Side-chain replacements in an antibody Fv against a putative excinuclease ABC C subunit

The surface this Fv covers is made of a helix, a neighboring strand and the long loop that ends the target chain. It offers a mix of hydrophobic side chains, glutamates and backbone groups available for hydrogen bonding. The target is a putative bacterial excinuclease ABC C subunit, and the sequence here may be just one domain of it.

Target sequence: MPRRCATRNDLMKPGYVYIMTNKNNTTLYVGVTSDLERRVKEHKSKKDPKSFTARYNLNKLVYHEAHQMIGDAIAREKQLKAGNRAKKMALIESINPEWQDLIIGDE

Starting Fv: VH: QVQLVQSGAEVKKPGSSVKVSCKASGGTSTVFLMHWVRQAPGQGLEWIGRINLNSGRTNYNQKFKGRATITADKSTSTAYMELSSLRSEDTAVYYCARISNNRGGALAYWGQGTLVTVSS VL: QIQLTQSPSSLSASVGDRVTITCSASSSIYVVYWYQQKPGKAPKAWIYYNKMLQSGVPSRFSGSGSGTDYTLTISSLQPEDFATYYCQQTEKYSSTFGGGTKVEIK

Co-folded model of the target and the binder:
Amino acid sequence: MPRRCATRNDLMKPGYVYIMTNKNNTTLYVGVTSDLERRVKEHKSKKDPKSFTARYNLNKLVYHEAHQMIGDAIAREKQLKAGNRAKKMALIESINPEWQDLIIGDE
Amino acid sequence: QVQLVQSGAEVKKPGSSVKVSCKASGGTSTVFLMHWVRQAPGQGLEWIGRINLNSGRTNYNQKFKGRATITADKSTSTAYMELSSLRSEDTAVYYCARISNNRGGALAYWGQGTLVTVSS
Amino acid sequence: QIQLTQSPSSLSASVGDRVTITCSASSSIYVVYWYQQKPGKAPKAWIYYNKMLQSGVPSRFSGSGSGTDYTLTISSLQPEDFATYYCQQTEKYSSTFGGGTKVEIK
């Protein structure tokens, strides 16, 4: 039985789903990445000034979650993007009730 | 690699208070919630409250509001839970537990538990 | 305050059986966590975000649900799965645990 092409190997990497917001917590951005620290630094530095996060000043990291497979993280990101604001707020507040800018550290 | 080490077992009389400590070591605390949970003999888990170790802000189970006080000392990486006006029904193992950076509100790290016995 | 009701409170099943534990919330919630506890030990985080397995949790475990109704399922029960399982919610600046489900293997 032939195996699928290299796309499945890319989906075997760890992945992270995260939420960025502005100072006043009014606009939420859901993203997915294989490298959370690098991606958050890119958002904060506005590396792509045309990006949604740069245009709306979404430079505060308020939520993140890890997945063993980036394919699962991608599916999770789509699920969260489809959900309402209340669902995203419940997730944020489960780990970050004060909506602080989170520092990415070790476990 | 986060480790939570709690103070030792205590025997208390009704009407007194107990203060249980929980020292955290290892890891960098970037998501700051620490919870206190108890379990009476043969019973289930009961949430007491939590503290944000960075800000010192707390939230309590309404059942314990007025009797439980949760504090933290950042300089020693130690959280405390004090329960006053003890009754026999407060006999339980008291746990501290901390969320992880990457697993939401799940209590990923647990202390070993502190048995508090309240008897006359 | 959101109450969580677990069902059943205890069960006995044979090795290889499919076991389903339910957790019902008194009002709609978004996230449930599951814990395994063996006698004399602290609980272990088992499932997070409704369905994500903690590291080292066997793939025979799964979680599902939304709204008020959540489940933990063991597809083929093994002797090491003998334990009590708890659900937890952490919404609105508070937390509650379900009453637990004790799983005994016969």
């Amino acid at each position: 039985m032939p195996r699928r092409c290299a796309t499945r190997n890319d989906l075997m990497k760890p992945g992270y789903v995260y939420i960025m917001t502005n100072k006043n917590n009014t606009t939420l951005y859901v993203g997915v990445t294989s490298d959370l620290e690098r991606r958050v630094k890119e958002h904060k530095s506005k590396k792509d000034p045309k990006s949604f996060t740069a245009r709306y000043n979404l430079n505060k990291l308020v939520y993140h979650e890890a997945h063993q497979m980036i394919g699962d993280a991608i599916a999770r990101e789509k699920q969260l993007k489809a959900g309402n604001r209340a669902k995203k707020m419940a997730l944020i507040e489960s780990i970050n009730p004060e909506w602080q800018d989170l520092i990415i550290g070790d476990e | 690699q986060v480790q939570l080490v709690q103070s030792g077992a205590e025997v208390k009389k009704p009407g007194s208070s107990v203060k249980v400590s929980c020292k955290a070591s290892g890891g960098t605390s970037t998501v700051f919630l620490m919870h206190w949970v108890r379990q009476a003999p043969g019973q289930g888990l009961e949430w007491i409250g939590r503290i944000n170790l960075n800000s010192g802000r707390t939230n309590y189970n309404q059942k314990f509001k007025g009797r439980a006080t949760i504090t933290a000392d950042k300089s020693t990486s130690t959280a405390y839970m004090e329960l006053s006006s003890l009754r026999s029904e407060d006999t339980a193992v008291y746990y501290c537990a901390r969320i992880s950076n990457n697993r939401g509100g799940a209590l990923a790290y647990w202390g070993q538990g502190t048995l508090v016995t309240v008897s006359s | 305050q959101i109450q969580l009701t677990q069902s059943p409170s205890s069960l006995s099943a044979s090795v290889g059986d499919r076991v389903t534990i339910t957790c019902s919330a008194s009002s709609s919630i978004y996230v449930v966590y599951w814990y395994q506890q063996k006698p004399g030990k602290a609980p272990k985080a088992w499932i997070y975000y409704n369905k994500m397995l903690q590291s080292g949790v066997p793939s025979r475990f799964s979680g599902s649900g939304s709204g008020t109704d959540y489940t933990l399922t063991i597809s083929s029960l093994q002797p090491e799965d003998f334990a009590t399982y708890y659900c937890q919610q952490t919404e609105k600046y508070s937390s509650t645990f379900g009453g637990g489900t004790k799983v005994e293997i016969k």

Every structure below is a computed model, and whether a replacement strengthens, weakens or maintains binding is likewise calculated rather than measured. Numbering runs sequentially along each chain, without an antibody numbering scheme. Binder residues are labelled heavy or light, and all others belong to the target. Each mutant is one replacement in the parent sequence, meaning the best design up to that point.

Mutant 1. Introduced into this binder, light Y30→D is predicted to be a neutral change for binding. In CDR-L1, the tyrosine lies against A86, K87 and A90 of the target. Aspartate gives up that packing but forms a salt bridge with target R76, while heavy R50 gains a hydrogen bond to the backbone of target S94. The new polar contacts plausibly make up for the lost ring. The parent sequence keeps its tyrosine.

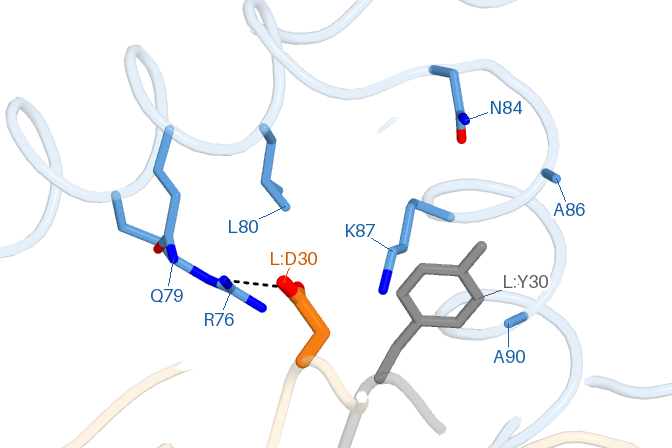
Light Y30→D near target R76, A86, K87 and A90, with the old side chain in gray, the new one in orange and target residues in blue. Each close-up shows one of several predicted models, with close polar atoms joined by dashes; the text counts only contacts that most of the models share.

Mutant 2. Relative to the parent sequence, light T90→S is computed to be neutral for binding the target. This CDR-L3 threonine only grazes target S94, and serine similarly brushes E93 and S94. Elsewhere, heavy F32 settles against target L102. The missing methyl group seems to contribute little in this pose, and the replacement is not kept.

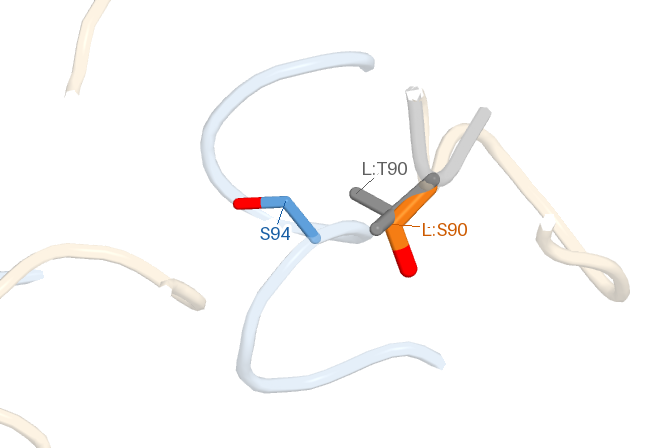
Light T90→S beside target S94.

Mutant 3. With heavy G104→W in place, the binder is predicted to underperform the parent sequence. The glycine sits in CDR-H3, in marginal contact with target I95. The tryptophan mutant cannot be placed reliably on the target, so there are no new contacts to interpret. Possibly the loop has no room for an indole, or it needs a backbone shape that suits glycine. Glycine stays.

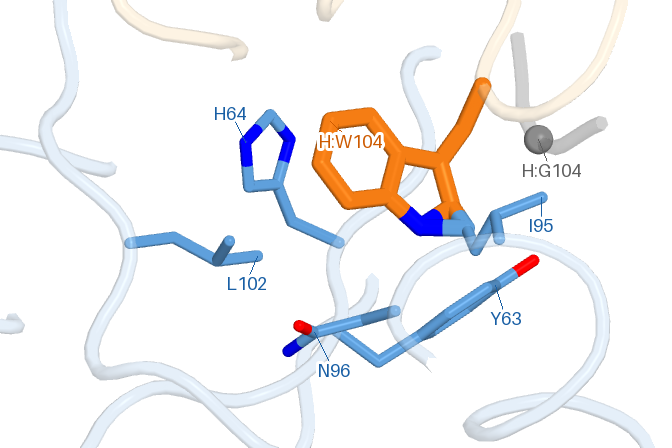
Heavy G104→W with target Y63, H64, I95, N96 and L102.

Mutant 4. Adding heavy F32→H should leave predicted binding about the same. The CDR-H1 phenylalanine just reaches target Q100, and histidine makes no consistent contact at all. With so little interaction at stake, a smaller and more polar ring apparently costs little and adds little. The parent sequence is unchanged.

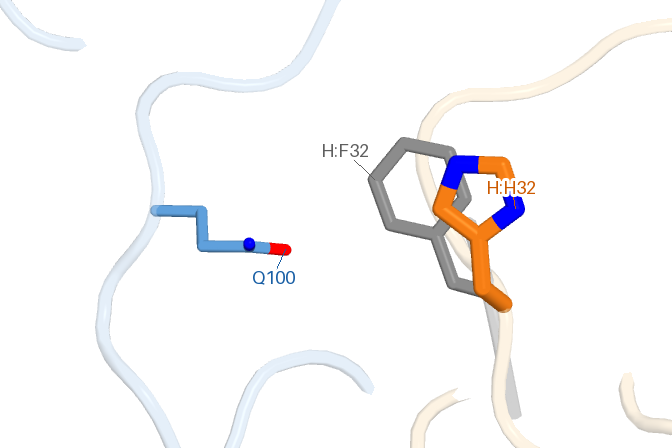
Heavy F32→H next to target Q100.

Mutant 5. Introduced into CDR-H3, heavy N102→P is a predicted setback for binding. The asparagine hydrogen-bonds to target H64, rests against A66 and makes a backbone-to-backbone hydrogen bond with that same alanine. The proline mutant yields no trustworthy pose. Proline has neither a backbone NH nor a polar side chain, and it restricts the loop's shape, so it probably cannot engage the target strand in the same way. Asparagine is retained.

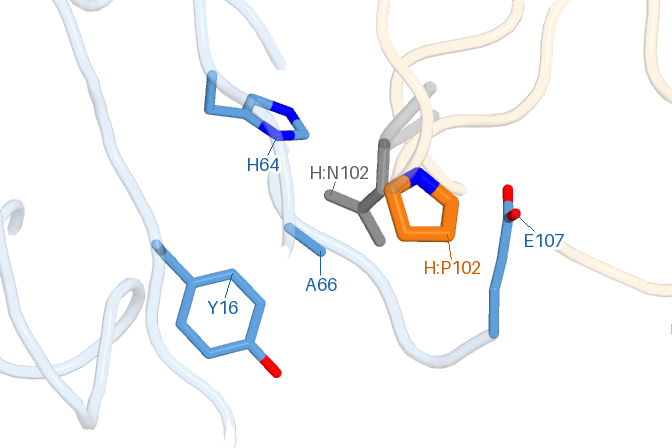
Heavy N102→P with target Y16, H64, A66 and E107.

Mutant 6. Light V31→I is expected, relative to the parent sequence, to be beneficial for binding. Valine at this CDR-L1 position contacts L91 on the target helix, whereas isoleucine covers both A90 and L91. One extra carbon extends the side chain while preserving its branching and hydrophobic character, which likely fills the space against the helix better. This mutant becomes the parent sequence.

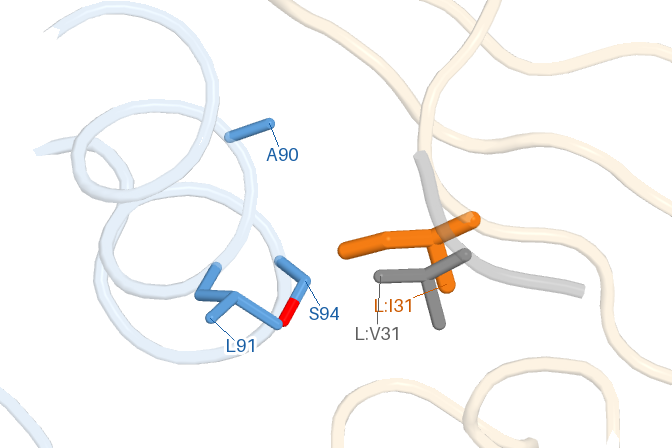
Light V31→I facing target A90, L91 and S94.

Mutant 7. With light Y49→W in place, the modelled binder appears to match the parent sequence. The CDR-L2 tyrosine hydrogen-bonds to target Y63 and leans on E65 and L91. Tryptophan keeps both packing contacts and adds R76, but loses the hydrogen bond. Light E91 also comes up against target A90. More covered surface for one less polar bond looks like an even trade, and tyrosine remains.

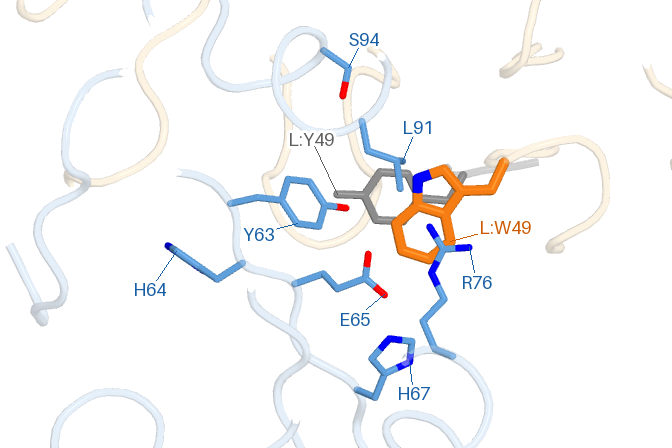
Light Y49→W among target Y63, E65, R76 and L91.

Mutant 8. Adding light E91→T should make binding tighter, according to the prediction. The CDR-L3 glutamate hardly reaches target A90, and threonine has no steady partner, so direct contacts do not explain the gain. Next door, however, light K92 now packs against target E93, while heavy R50 loses its contact with P97. One possibility is that removing a negative charge near an acidic part of the target helps the lysine engage. The replacement is carried forward along with light I31.

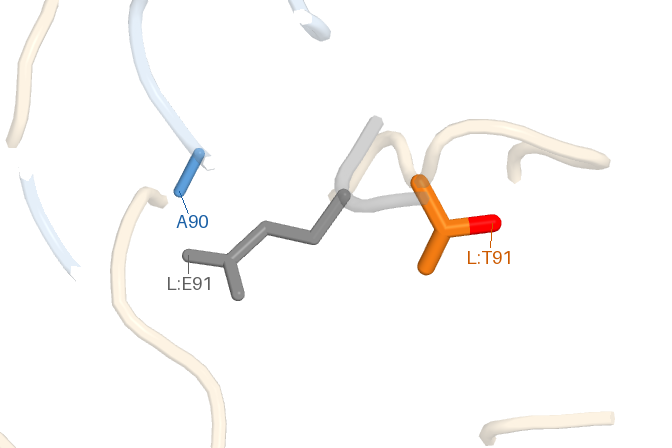
Light E91→T near target A90.

Mutant 9. Introduced into CDR-H2, heavy R57→K is a neutral change for computed binding. Arginine and lysine both lie against target E98. Either supplies a long, positively charged side chain beside the glutamate, so the guanidinium group does not seem essential here. The parent sequence keeps arginine.

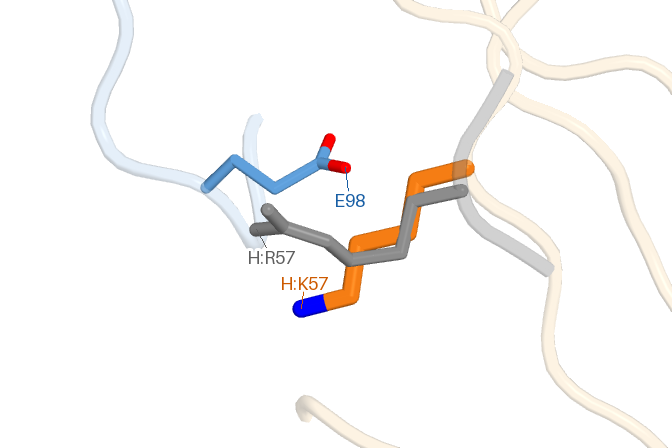
Heavy R57→K beside target E98.

Mutant 10. Heavy N101→P is predicted to be neutral for binding relative to the parent sequence. This CDR-H3 asparagine packs against target E107 and hydrogen-bonds to it through both side chain and backbone. Proline exchanges all of that for packing on target H64, and is not adopted. E107 is the last residue of the target chain and may be mobile, which could make those bonds cheap to lose. Compare heavy position 102, where proline is unfavorable: adjacent loop positions can have quite different tolerances.

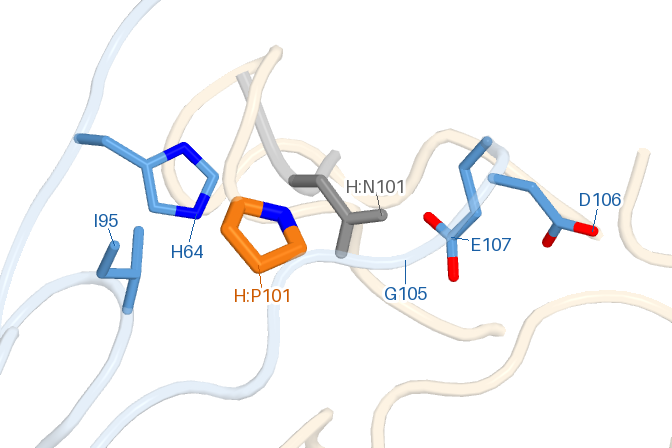
Heavy N101→P with target H64, I95, G105 and E107.

Mutant 11. With light K92→F in place, the binder is predicted to fall far behind the parent sequence. The CDR-L3 lysine lies along target E93, which phenylalanine scarcely touches. Heavy T30 also loses its packing on target I104, although heavy N101 gains a hydrogen bond to the backbone of G105. The likely problem is that an uncharged aromatic ring cannot complement a carboxylate as lysine does. Lysine stays.

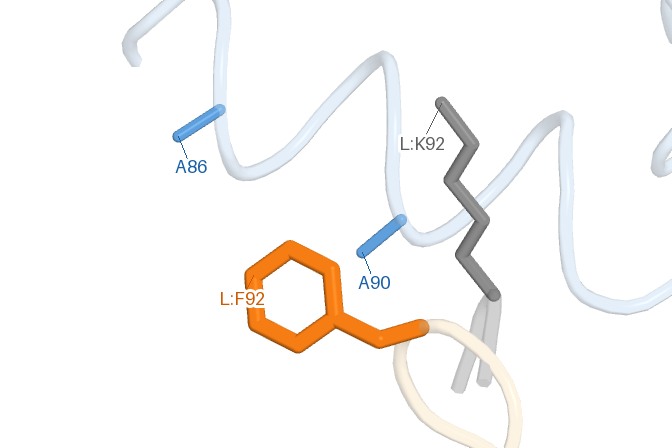
Light K92→F near target A86 and A90, with the old binder superimposed on the new pose.

Mutant 12. Adding light Y30→E is expected to make binding weaker. Of the tyrosine's contacts with target A86, K87 and A90, glutamate keeps only A90. At target H64, a hydrogen bond from heavy N102 disappears and one from the backbone of heavy N101 appears. Unlike aspartate in an earlier parent sequence, glutamate makes no salt bridge to R76, so the lost packing may simply go uncompensated. The mutant is set aside.

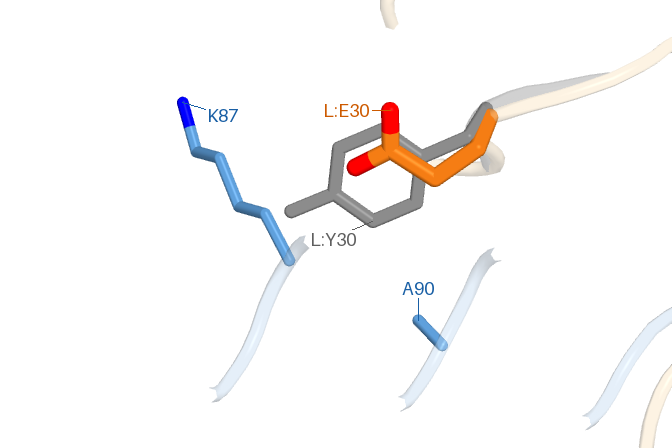
Light Y30→E near target K87 and A90, with the old binder overlaid on the new pose.

Mutant 13. Introduced into this binder, heavy N52→L is modelled as a neutral change. The CDR-H2 asparagine hydrogen-bonds to target E98 and Q100, whereas leucine sits against P97 and E98. Packing is also lost between heavy T30 and target I104, and between heavy N101 and target E107. Nonpolar contact near the proline seems able to stand in for the hydrogen bonds, but with no net gain the asparagine remains.

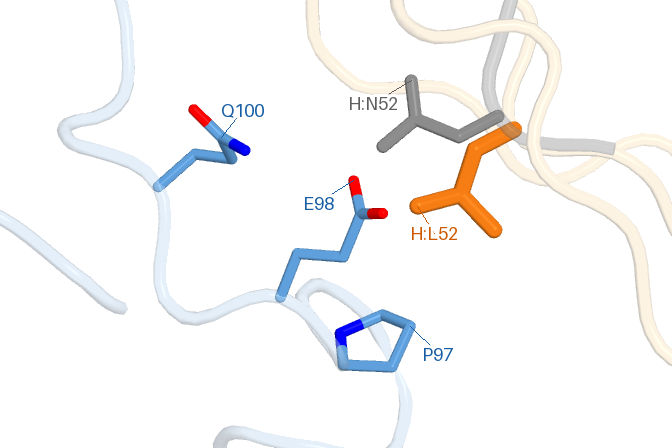
Heavy N52→L facing target P97, E98 and Q100.

Mutant 14. Compared with the parent sequence, heavy N101→H is likely neutral for binding, as computed. Histidine preserves the backbone hydrogen bond to target E107, drops the other contacts there and packs against H64 and I95. Heavy T30 gains contact with target G105, and light K92 with P97. Asparagine, proline and histidine all fare similarly, which suggests a permissive position. The parent sequence stands.

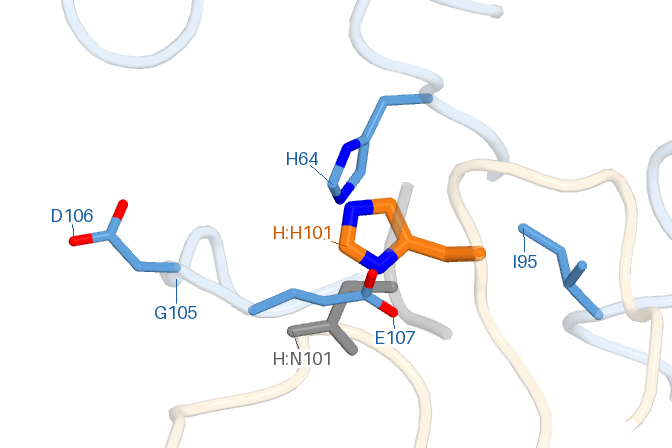
Heavy N101→H with target H64, I95, G105 and E107.

Mutant 15. With heavy V31→N in place, the binder is predicted to outbind the parent sequence. The CDR-H1 valine rests on target I95, but asparagine instead hydrogen-bonds to Q100, and the pose shifts. Heavy F32 now packs against Q100 and bonds to it through its backbone, while heavy L33 reaches E98. In exchange, heavy T30 leaves target I104, and E98 loses a hydrogen bond from heavy S55 and packing from heavy R57. An amide suits a glutamine partner because both can donate and accept hydrogen bonds, though the gain may come from the whole rearrangement. This mutant becomes the parent sequence.

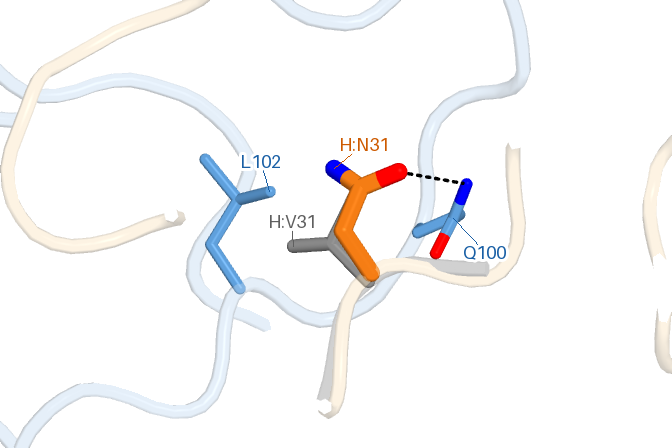
Heavy V31→N near target Q100 and L102, with the old binder superimposed on the new pose.

Mutant 16. Adding light Y30→M should make predicted binding much weaker. Tyrosine now covers target K87, A90 and L91, and methionine holds only K87 and L91. The heavy chain is affected too: heavy N31 and F32 lose their hydrogen bonds to target Q100, and heavy L33 comes off E98. A flexible hydrophobic chain, with no salt bridge to compensate, may fail to steady the pose as the flat ring does. Tyrosine is kept.

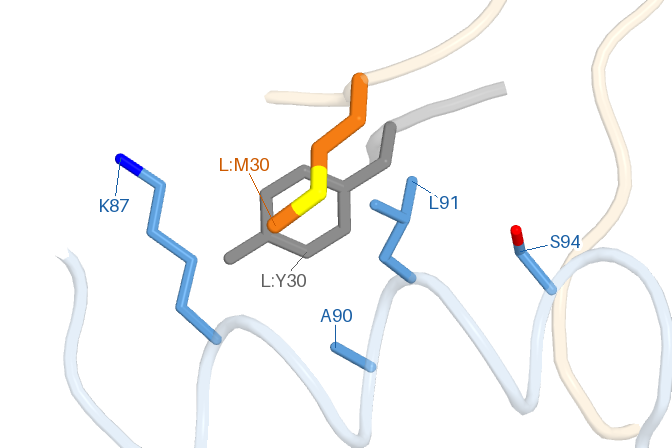
Light Y30→M against target K87, A90, L91 and S94.

The best design overall is mutant 15, which combines light V31→I + light E91→T + heavy V31→N. It is predicted to bind far better than the starting Fv, and its interface is modelled with confidence.

Final Fv: VH: QVQLVQSGAEVKKPGSSVKVSCKASGGTSTNFLMHWVRQAPGQGLEWIGRINLNSGRTNYNQKFKGRATITADKSTSTAYMELSSLRSEDTAVYYCARISNNRGGALAYWGQGTLVTVSS VL: QIQLTQSPSSLSASVGDRVTITCSASSSIYIVYWYQQKPGKAPKAWIYYNKMLQSGVPSRFSGSGSGTDYTLTISSLQPEDFATYYCQQTTKYSSTFGGGTKVEIK

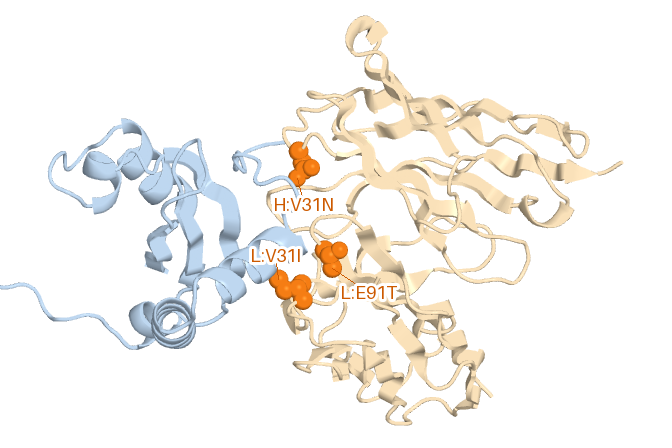
The whole final complex, with the target in pale blue, the binder in pale orange and the side chains that differ from the start as orange spheres.

So what does this target want from a binder? Along its helix, the predictions favor close packing from the light chain: tyrosine at light 30 across K87, A90 and L91, and isoleucine at light 31, which in the final pose touches Y63, L91 and S94. They also favor a positive charge at light 92, where lysine ends up in a salt bridge with target E93, and uncharged threonine over glutamate at light 91.

On the target loop, the favored arrangement is an amide at heavy 31 that shares Q100 with heavy F32. Heavy L33 covers P97 and E98, heavy T30 bonds to the backbone of I103, and heavy N52 and R57 give E98 a hydrogen bond and a salt bridge. On the target strand, light Y49 provides aromatic packing and hydrogen bonds at H64. Light 49 and 90 and heavy 32, 52, 57 and 101 tolerate the alternatives tried, although all those comparisons precede the shift in pose.

The predictions argue against tryptophan in place of glycine at heavy 104, proline in place of asparagine at heavy 102, and phenylalanine in place of the charge at light 92. They also disfavor giving up the ring at light 30 unless something replaces its contribution, as the aspartate salt bridge appears to do in the starting Fv.